# Designing a minibinder against MraZ

The target is the transcriptional regulator MraZ from Actinomycetota.

Target sequence: MFLGEFQHSLDAKGRIILPSKIRSELESGLVITRAPDGCLWVMARADFYAWADRLRERARMGDPRWRDVLRFIFSGAHEDRPDRQGRISVPEHLREHAGLEREVTIAGADDRIEVWKRERWEERRAAAAARMGEDLGDLGF

Starting binder sequence: SKEERKKALEKLYKELDKGFGEEYEKYLKFGEEAKKKGMDPKVAKKIAAEYLSRLFKYAQLQLQVDQALQ

Folding the sequences together gives this model.
């Protein structure tokens, strides 16, 4: 389980330091992949393959057109392990997918973490706060 | 109610599947046209990736709806 929000930087070699609170669950191996919302997912290796198995089963049992999506996911996926300093390498094609620049946000999302361009994450957070303010106004405050 | 929630999720699933199918047809049509015109493979791959990303979003949403229906 991954919780919390952390502000970090992408270094000149395309590496990000994982927060110490989440490193232990990823020490024995992880997968970085594209995420649908324009960020990256980072999962423990076992969790990635379990998720991919569900997608694969759906392609076999339901809709074979999903095979093209599976191929896209696996061909873009990058296996890694944190180095001694807790860094992981983010390949260029994944940095391009998420629009990553120097400033990034790492957010816990239960069974995975998300890596966001910081600016885009802040926009997402601001939109959520505005919706909460509207809800309170609807209650007559 | 529980029945109204189930009906809403089933409706959402059908809408997502329709969207996936429409996007998949565009992806196939693009692939045919790119091959026919002899498009630069690097450019074609980049455009195809945009289609595949949208298909991925549909597929992931469908998985989430399917899990909610279990």
């Amino acid at each position: 389980m991954f919780l919390g929000e952390f502000q970090h930087s992408l270094d000149a070699k395309g590496r990000i330091i994982l927060p110490s609170k989440i490193r232990s669950e990823l020490e024995s191996g992880l997968v970085i992949t594209r995420a649908p919302d324009g960020c990256l997912w980072v999962m423990a290796r076992a969790d990635f393959y379990a998720w991919a198995d569900r997608l694969r089963e759906r392609a076999r049992m339901g809709d074979p057109r999903w095979r093209d999506v599976l191929r896209f996911i696996f061909s873009g996926a990058h296996e890694d392990r944190p180095d001694r300093q807790g860094r992981i390498s983010v390949p260029e094609h994944l940095r391009e997918h998420a629009g990553l620049e120097r400033e990034v946000t790492i957010a816990g999302a239960d069974d995975r973490i998300e890596v966001w361009k910081r600016e885009r994450w802040e926009e997402r957070r601001a939109a959520a706060a505005a919706r909460m303010g509207e809800d309170l106004g609807d209650l007559g405050f | 109610s529980k029945e109204e929630r189930k009906k809403a999720l089933e409706k959402l699933y059908k809408e997502l599947d329709k969207g996936f199918g429409e996007e998949y047809e565009k992806y196939l049509k693009f692939g045919e046209e790119a091959k026919k015109k002899g498009m630069d493979p690097k450019v074609a791959k980049k455009i195809a990736a945009e289609y595949l990303s949208r298909l991925f979003k549909y597929a992931q949403l469908q998985l989430q709806v399917d899990q909610a229906l279990q």

All structures here are computed, and every verdict on binding comes from prediction rather than measurement.

## A49E

With A49E, predicted binding improves. In the binder's second helix, A49 rests against target F72. Glutamate keeps that contact and reaches target R34 to form a salt bridge, so either its charge or its extra bulk could help. This candidate becomes the working design.

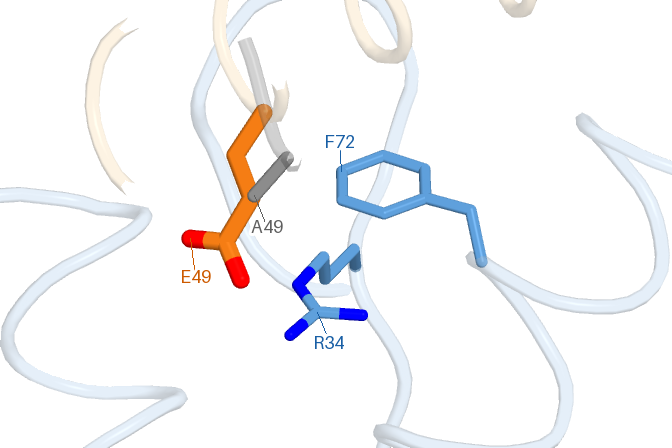
A49E beside target R34 and F72, with the old side chain gray, the new one orange and the target's residues blue. In every panel, a dashed line is a polar contact in that particular model; the text follows the consensus of the predictions, so the two can differ.

## F20M

When you put F20M into the binder, predicted affinity rises. F20, in the first helix, lies against target R65, W66 and V69; methionine keeps R65 and W66 but gives up V69. Binder D17 trades an unfavorable approach to target D63 for a salt bridge and backbone hydrogen bond with R65, and binder Y24 gains target P64. The flexible side chain may let the helix settle better. M20 is kept.

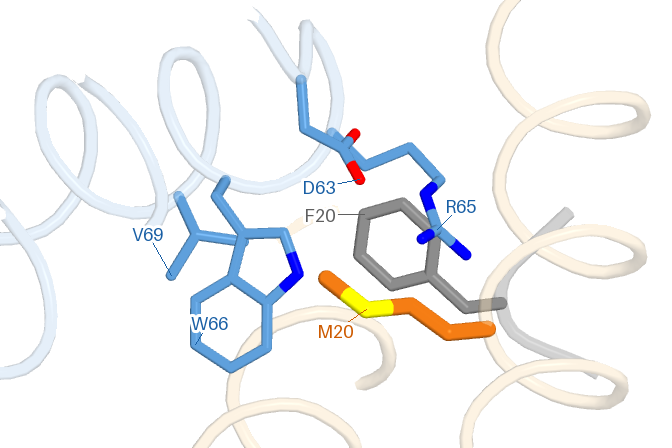
F20M with target D63, R65, W66 and V69.

## A59V and Q67W

For A59V with Q67W, modelled binding deteriorates relative to the working design. Both sit in the second helix. Valine adds target V69 to alanine's contact with W66, while tryptophan, like glutamine, only grazes the target near R54. Despite new contacts elsewhere, binder Y13, Q60 and L63 lose their hydrogen bonds to target R58, W51 and R54, respectively. Added bulk may displace the binder, but this candidate cannot show which mutation is responsible. Both are dropped.

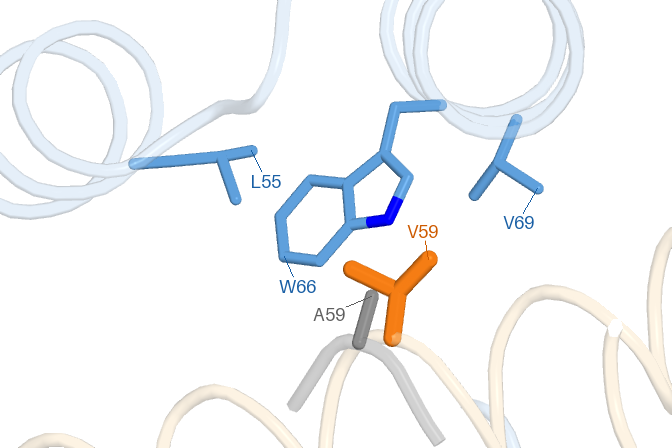
A59V with target L55, W66 and V69.

## K57R

With K57R, predicted binding is essentially unaffected. In the second helix, either side chain leans on target P36 and pairs its positive charge with target D37. The working design keeps lysine.

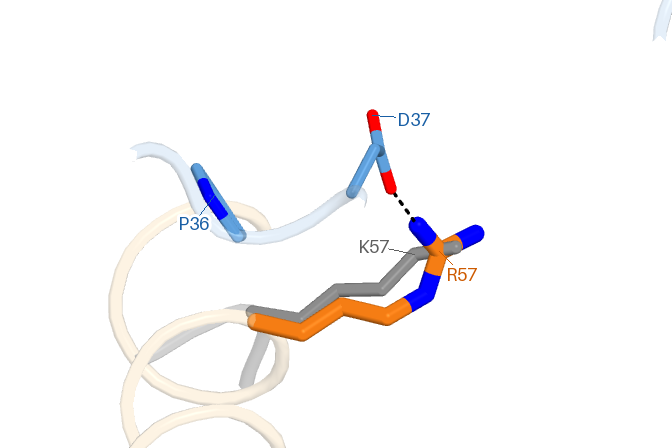
K57R with target P36 and D37.

## D17N

Put D17N into the first helix, and computed affinity holds. The backbone hydrogen bond to target R65 survives, and the salt bridge to that arginine becomes a hydrogen bond. A neutral polar partner appears sufficient, though D17 stays.

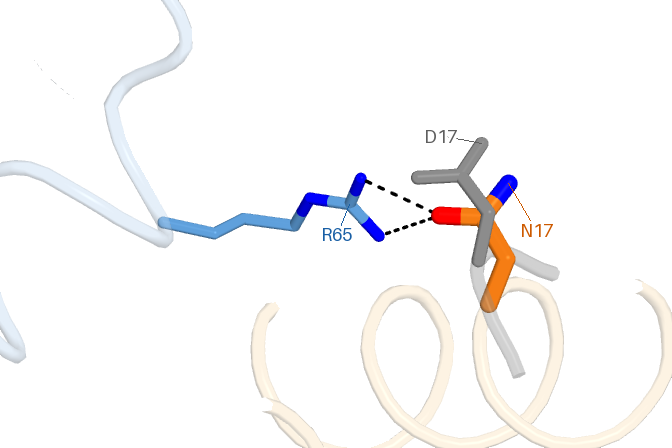
D17N with target R65.

## D66E

For D66E, expected binding stays near that of the working design. Both acids reach from the second helix to form a salt bridge with target R58, whose flexibility probably absorbs the difference in length. D66 is retained.

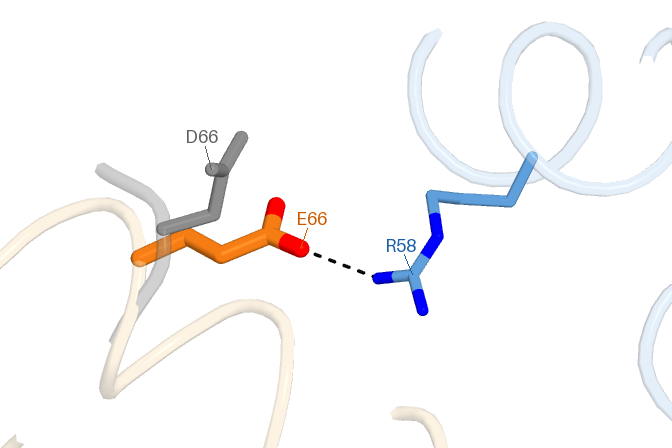
D66E with target R58.

## A59I

With A59I, predicted binding suffers. Isoleucine touches target V69 as well as W66, but binder M20 loses W66, and binder L63 loses both its packing and its backbone hydrogen bond with target R54. Together with the earlier valine candidate, this suggests that a bulky, branched residue here pushes its neighbors out of place. Alanine remains.

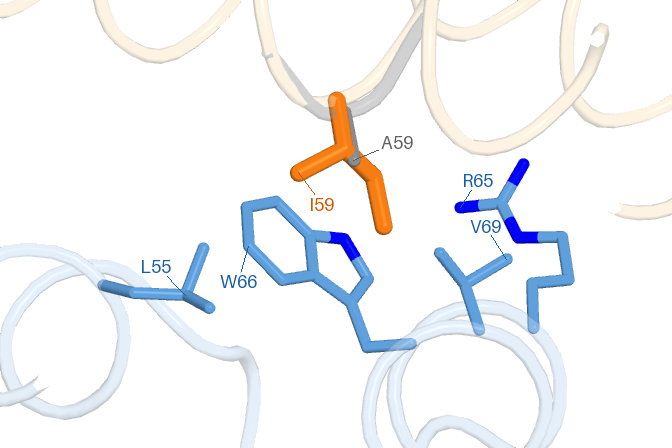
A59I with target L55, R65, W66 and V69.

## Y24F

When Y24F goes into the binder, predicted affinity falls sharply. Y24, in the first helix, sits against target P64, R65 and D68 and hydrogen-bonds to D68. Phenylalanine lacks the hydroxyl, which points to that bond as important. The candidate's placement on the target is too uncertain to confirm this, and it is discarded.

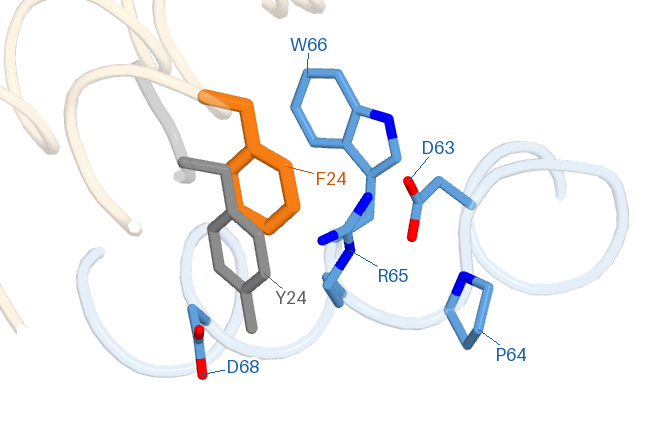
Y24F with target D63, P64, R65, W66 and D68.

## Y24L

For Y24L, modelled binding is far weaker than in the working design. Leucine offers neither a ring to lay against target P64 and R65 nor a hydroxyl for D68. No reliable bound arrangement emerges, so the explanation is tentative, but hydrophobicity alone seems inadequate. Y24 stays.

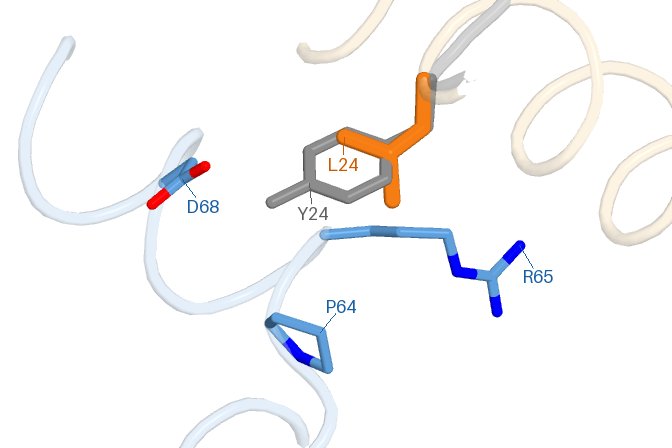
Y24L, laid onto the working design's pose, with target P64, R65 and D68.

## Q60N

With Q60N, predicted binding changes little. In the second helix, Q60 touches target W41 and hydrogen-bonds to W51. The shorter asparagine keeps only the W41 contact, suggesting that this hydrogen bond is dispensable by itself. The mutation is not adopted.

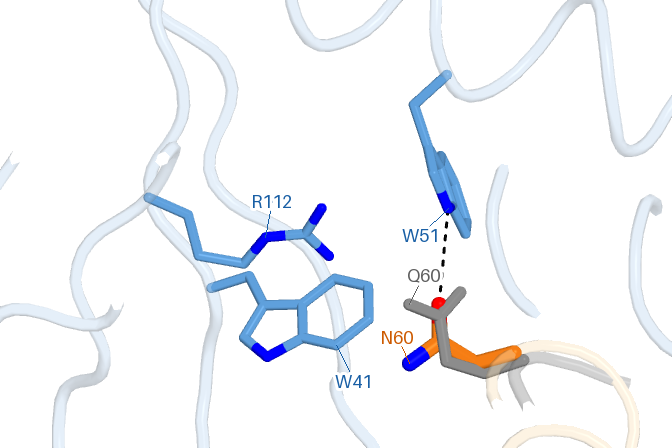
Q60N with target W41, W51 and R112.

## K57A

When you introduce K57A, computed affinity holds. Alanine gives up the salt bridge to target D37 and only brushes P36. That charge pair evidently adds little, perhaps because water competes well for both partners. The working design still carries K57.

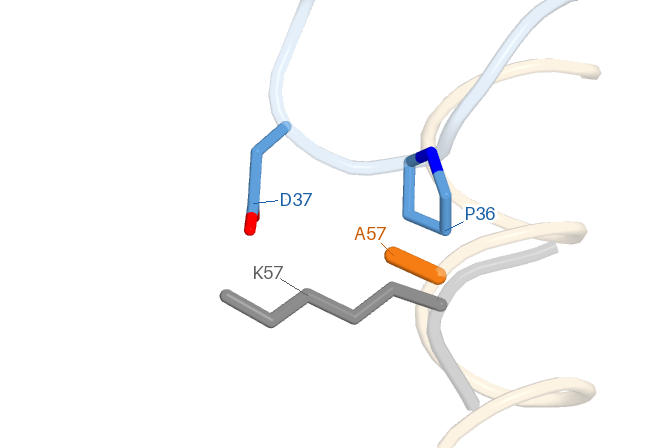
K57A with target P36 and D37.

## G21E and S53L

For G21E with S53L, predicted binding improves on the working design. In the first helix, G21 scarcely reaches target R65, whereas glutamate forms a salt bridge with it. In the second, S53 skims target P36, F72 and H97, whereas leucine nestles against A35, F72 and H97, as binder F56 relinquishes A35.

Charge pairing and fuller hydrophobic packing are both plausible benefits, and both new residues generally favor helices. Their contributions cannot be separated here. Both are carried forward.

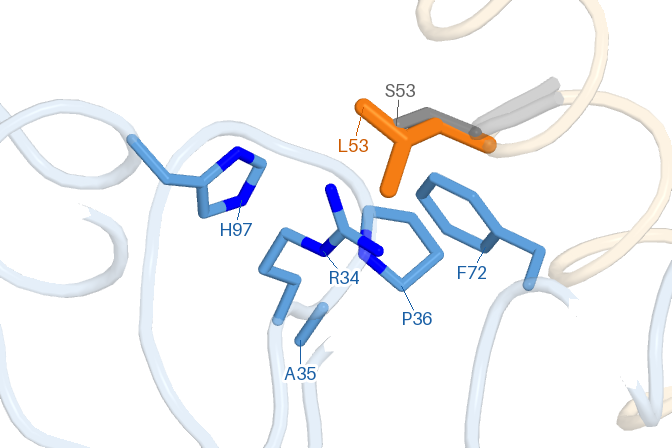
S53L with target R34, A35, P36, F72 and H97.

## E49V

With E49V, expected binding is about the same. Valine keeps the contact with target F72 but loses the salt bridge to R34. The earlier gain over alanine may therefore reflect better coverage of F72, or the bridge may matter less now that E21 and L53 are present. E49 stays.

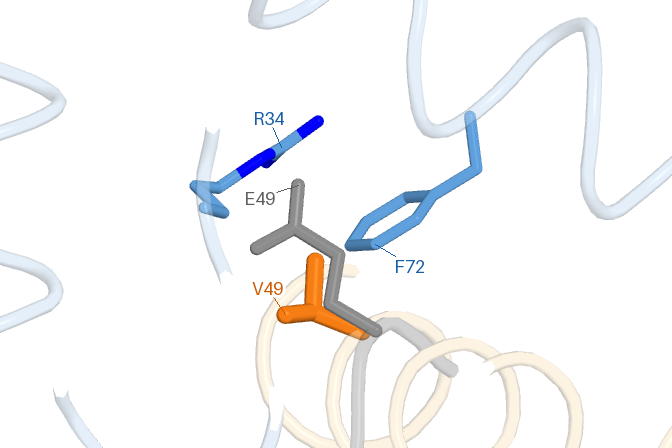
E49V with target R34 and F72.

## F56G

Put F56G into the binder, and predicted affinity drops steeply. From the second helix, F56 fills a hydrophobic pocket lined by target P36, W41, W51, V69 and I73. Glycine manages only a faint contact with V69. It probably leaves the pocket empty and may also loosen the helix. F56 is retained.

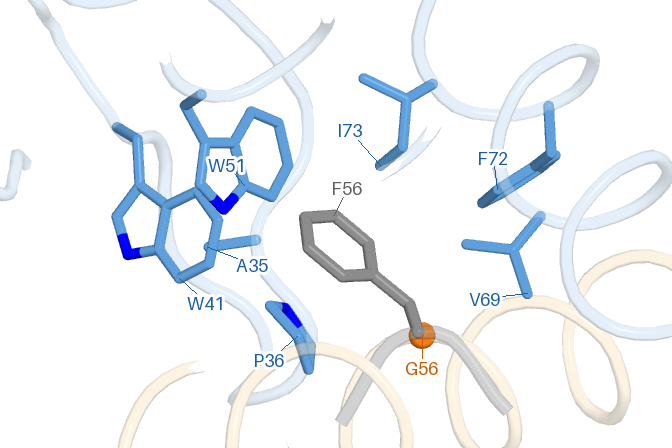
F56G with target A35, P36, W41, W51, V69, F72 and I73.

## K46R

For K46R, modelled binding remains level with the working design. K46, in the second helix, only just reaches target E96, and arginine makes no lasting contact with the target. The position appears peripheral, and lysine stays.

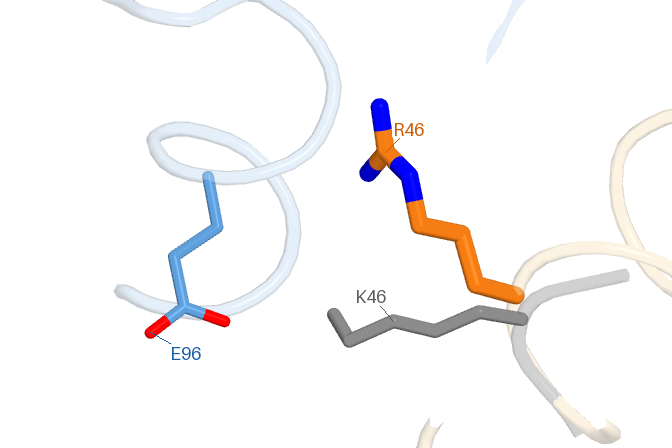
K46R with target E96.

## D17Y

With D17Y, predicted binding suffers. Tyrosine keeps the backbone hydrogen bond to target R65 but replaces the salt bridge with packing, and binder E21 loses its own bridge to R65. Since neutral asparagine is tolerated in an earlier background, the likelier problem is a large ring disturbing the arginine. D17 remains.

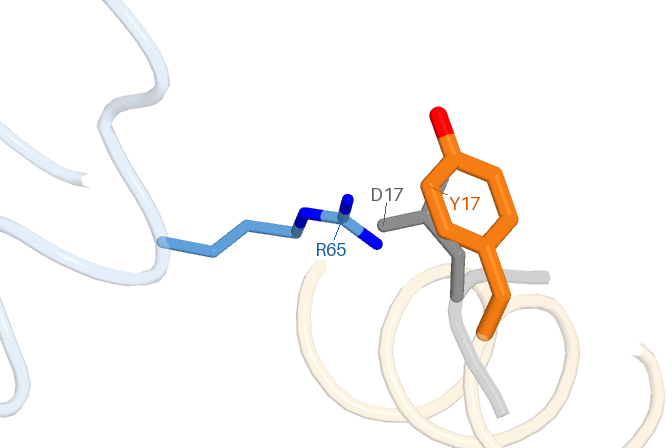
D17Y with target R65.

## Y24F and L63I

When you combine Y24F and L63I, computed affinity falls sharply. F24 still touches target P64 and R65 but loses all contact with D68. In the second helix, I63 preserves leucine's packing against target R54, L55 and W66 but loses the backbone hydrogen bond to R54. Y24F alone causes a large predicted loss in an earlier background, so it could explain this one; the effect of L63I is unresolved. Neither is kept.

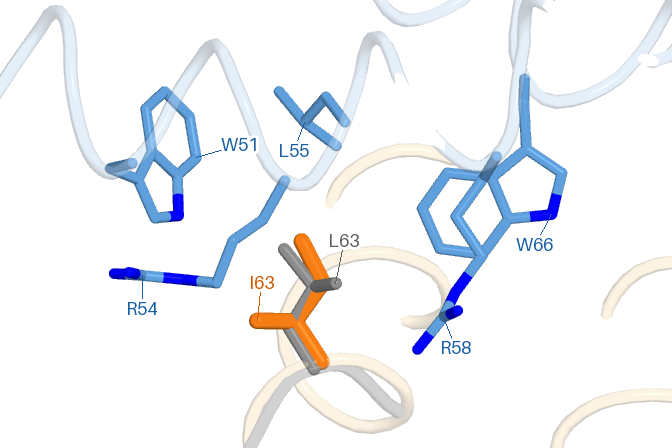
L63I with target W51, R54, L55, R58 and W66.

## Q62L

For Q62L, predicted binding stays close to that of the working design. Both side chains reach from the second helix to lie against target W66. Binder Q64 and V65 gain contact with target F141, while binder Q60 loses its hydrogen bond to target W51. These shifts bring no clear net benefit, and Q62 stays.

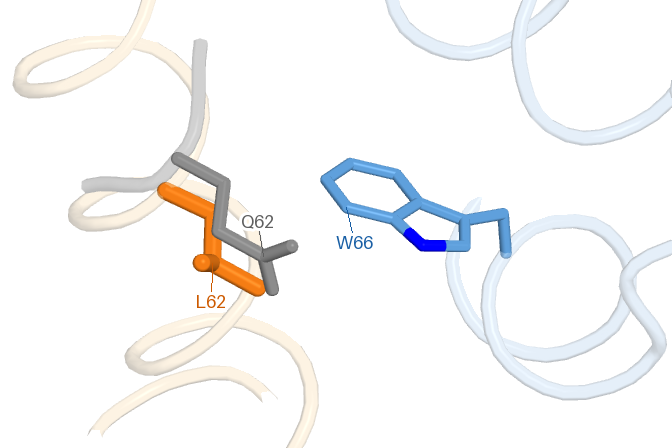
Q62L with target W66.

## The final design

The best design carries F20M, G21E, A49E and S53L. It is predicted to bind far better than the starting binder, with a confidently modelled interface.

Final binder sequence: SKEERKKALEKLYKELDKGMEEEYEKYLKFGEEAKKKGMDPKVAKKIAEEYLLRLFKYAQLQLQVDQALQ

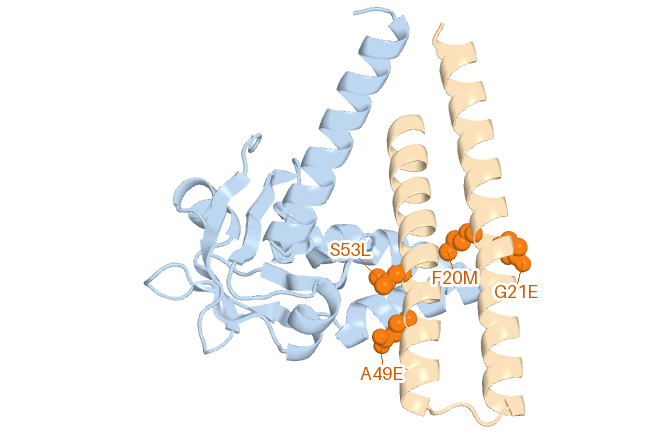
The final complex, with the target pale blue, the binder pale orange and side chains that differ from the start as orange spheres.

## What this target wants from a binder

The predictions favor an interface anchored by binder F56, a large hydrophobic ring in the pocket around target W41 and W51, and binder Y24, whose ring meets target P64 and R65 while its hydroxyl reaches D68.

Around these anchors, they favor flexible methionine at binder position 20 and small alanine at 59, both against target W66. Near target F72, glutamate or valine serves at binder position 49. Leucine at 53 is favored together with glutamate at 21, which faces target R65. That arginine also suits a compact polar residue at binder position 17.

Binder positions 46, 57, 60, 62 and 66 tolerate the substitutions tried, and several individual salt bridges appear expendable. The predictions argue against stripping away the side chain at 56, removing the hydroxyl at 24, placing a bulky ring at 17, or crowding 59 with a branched residue.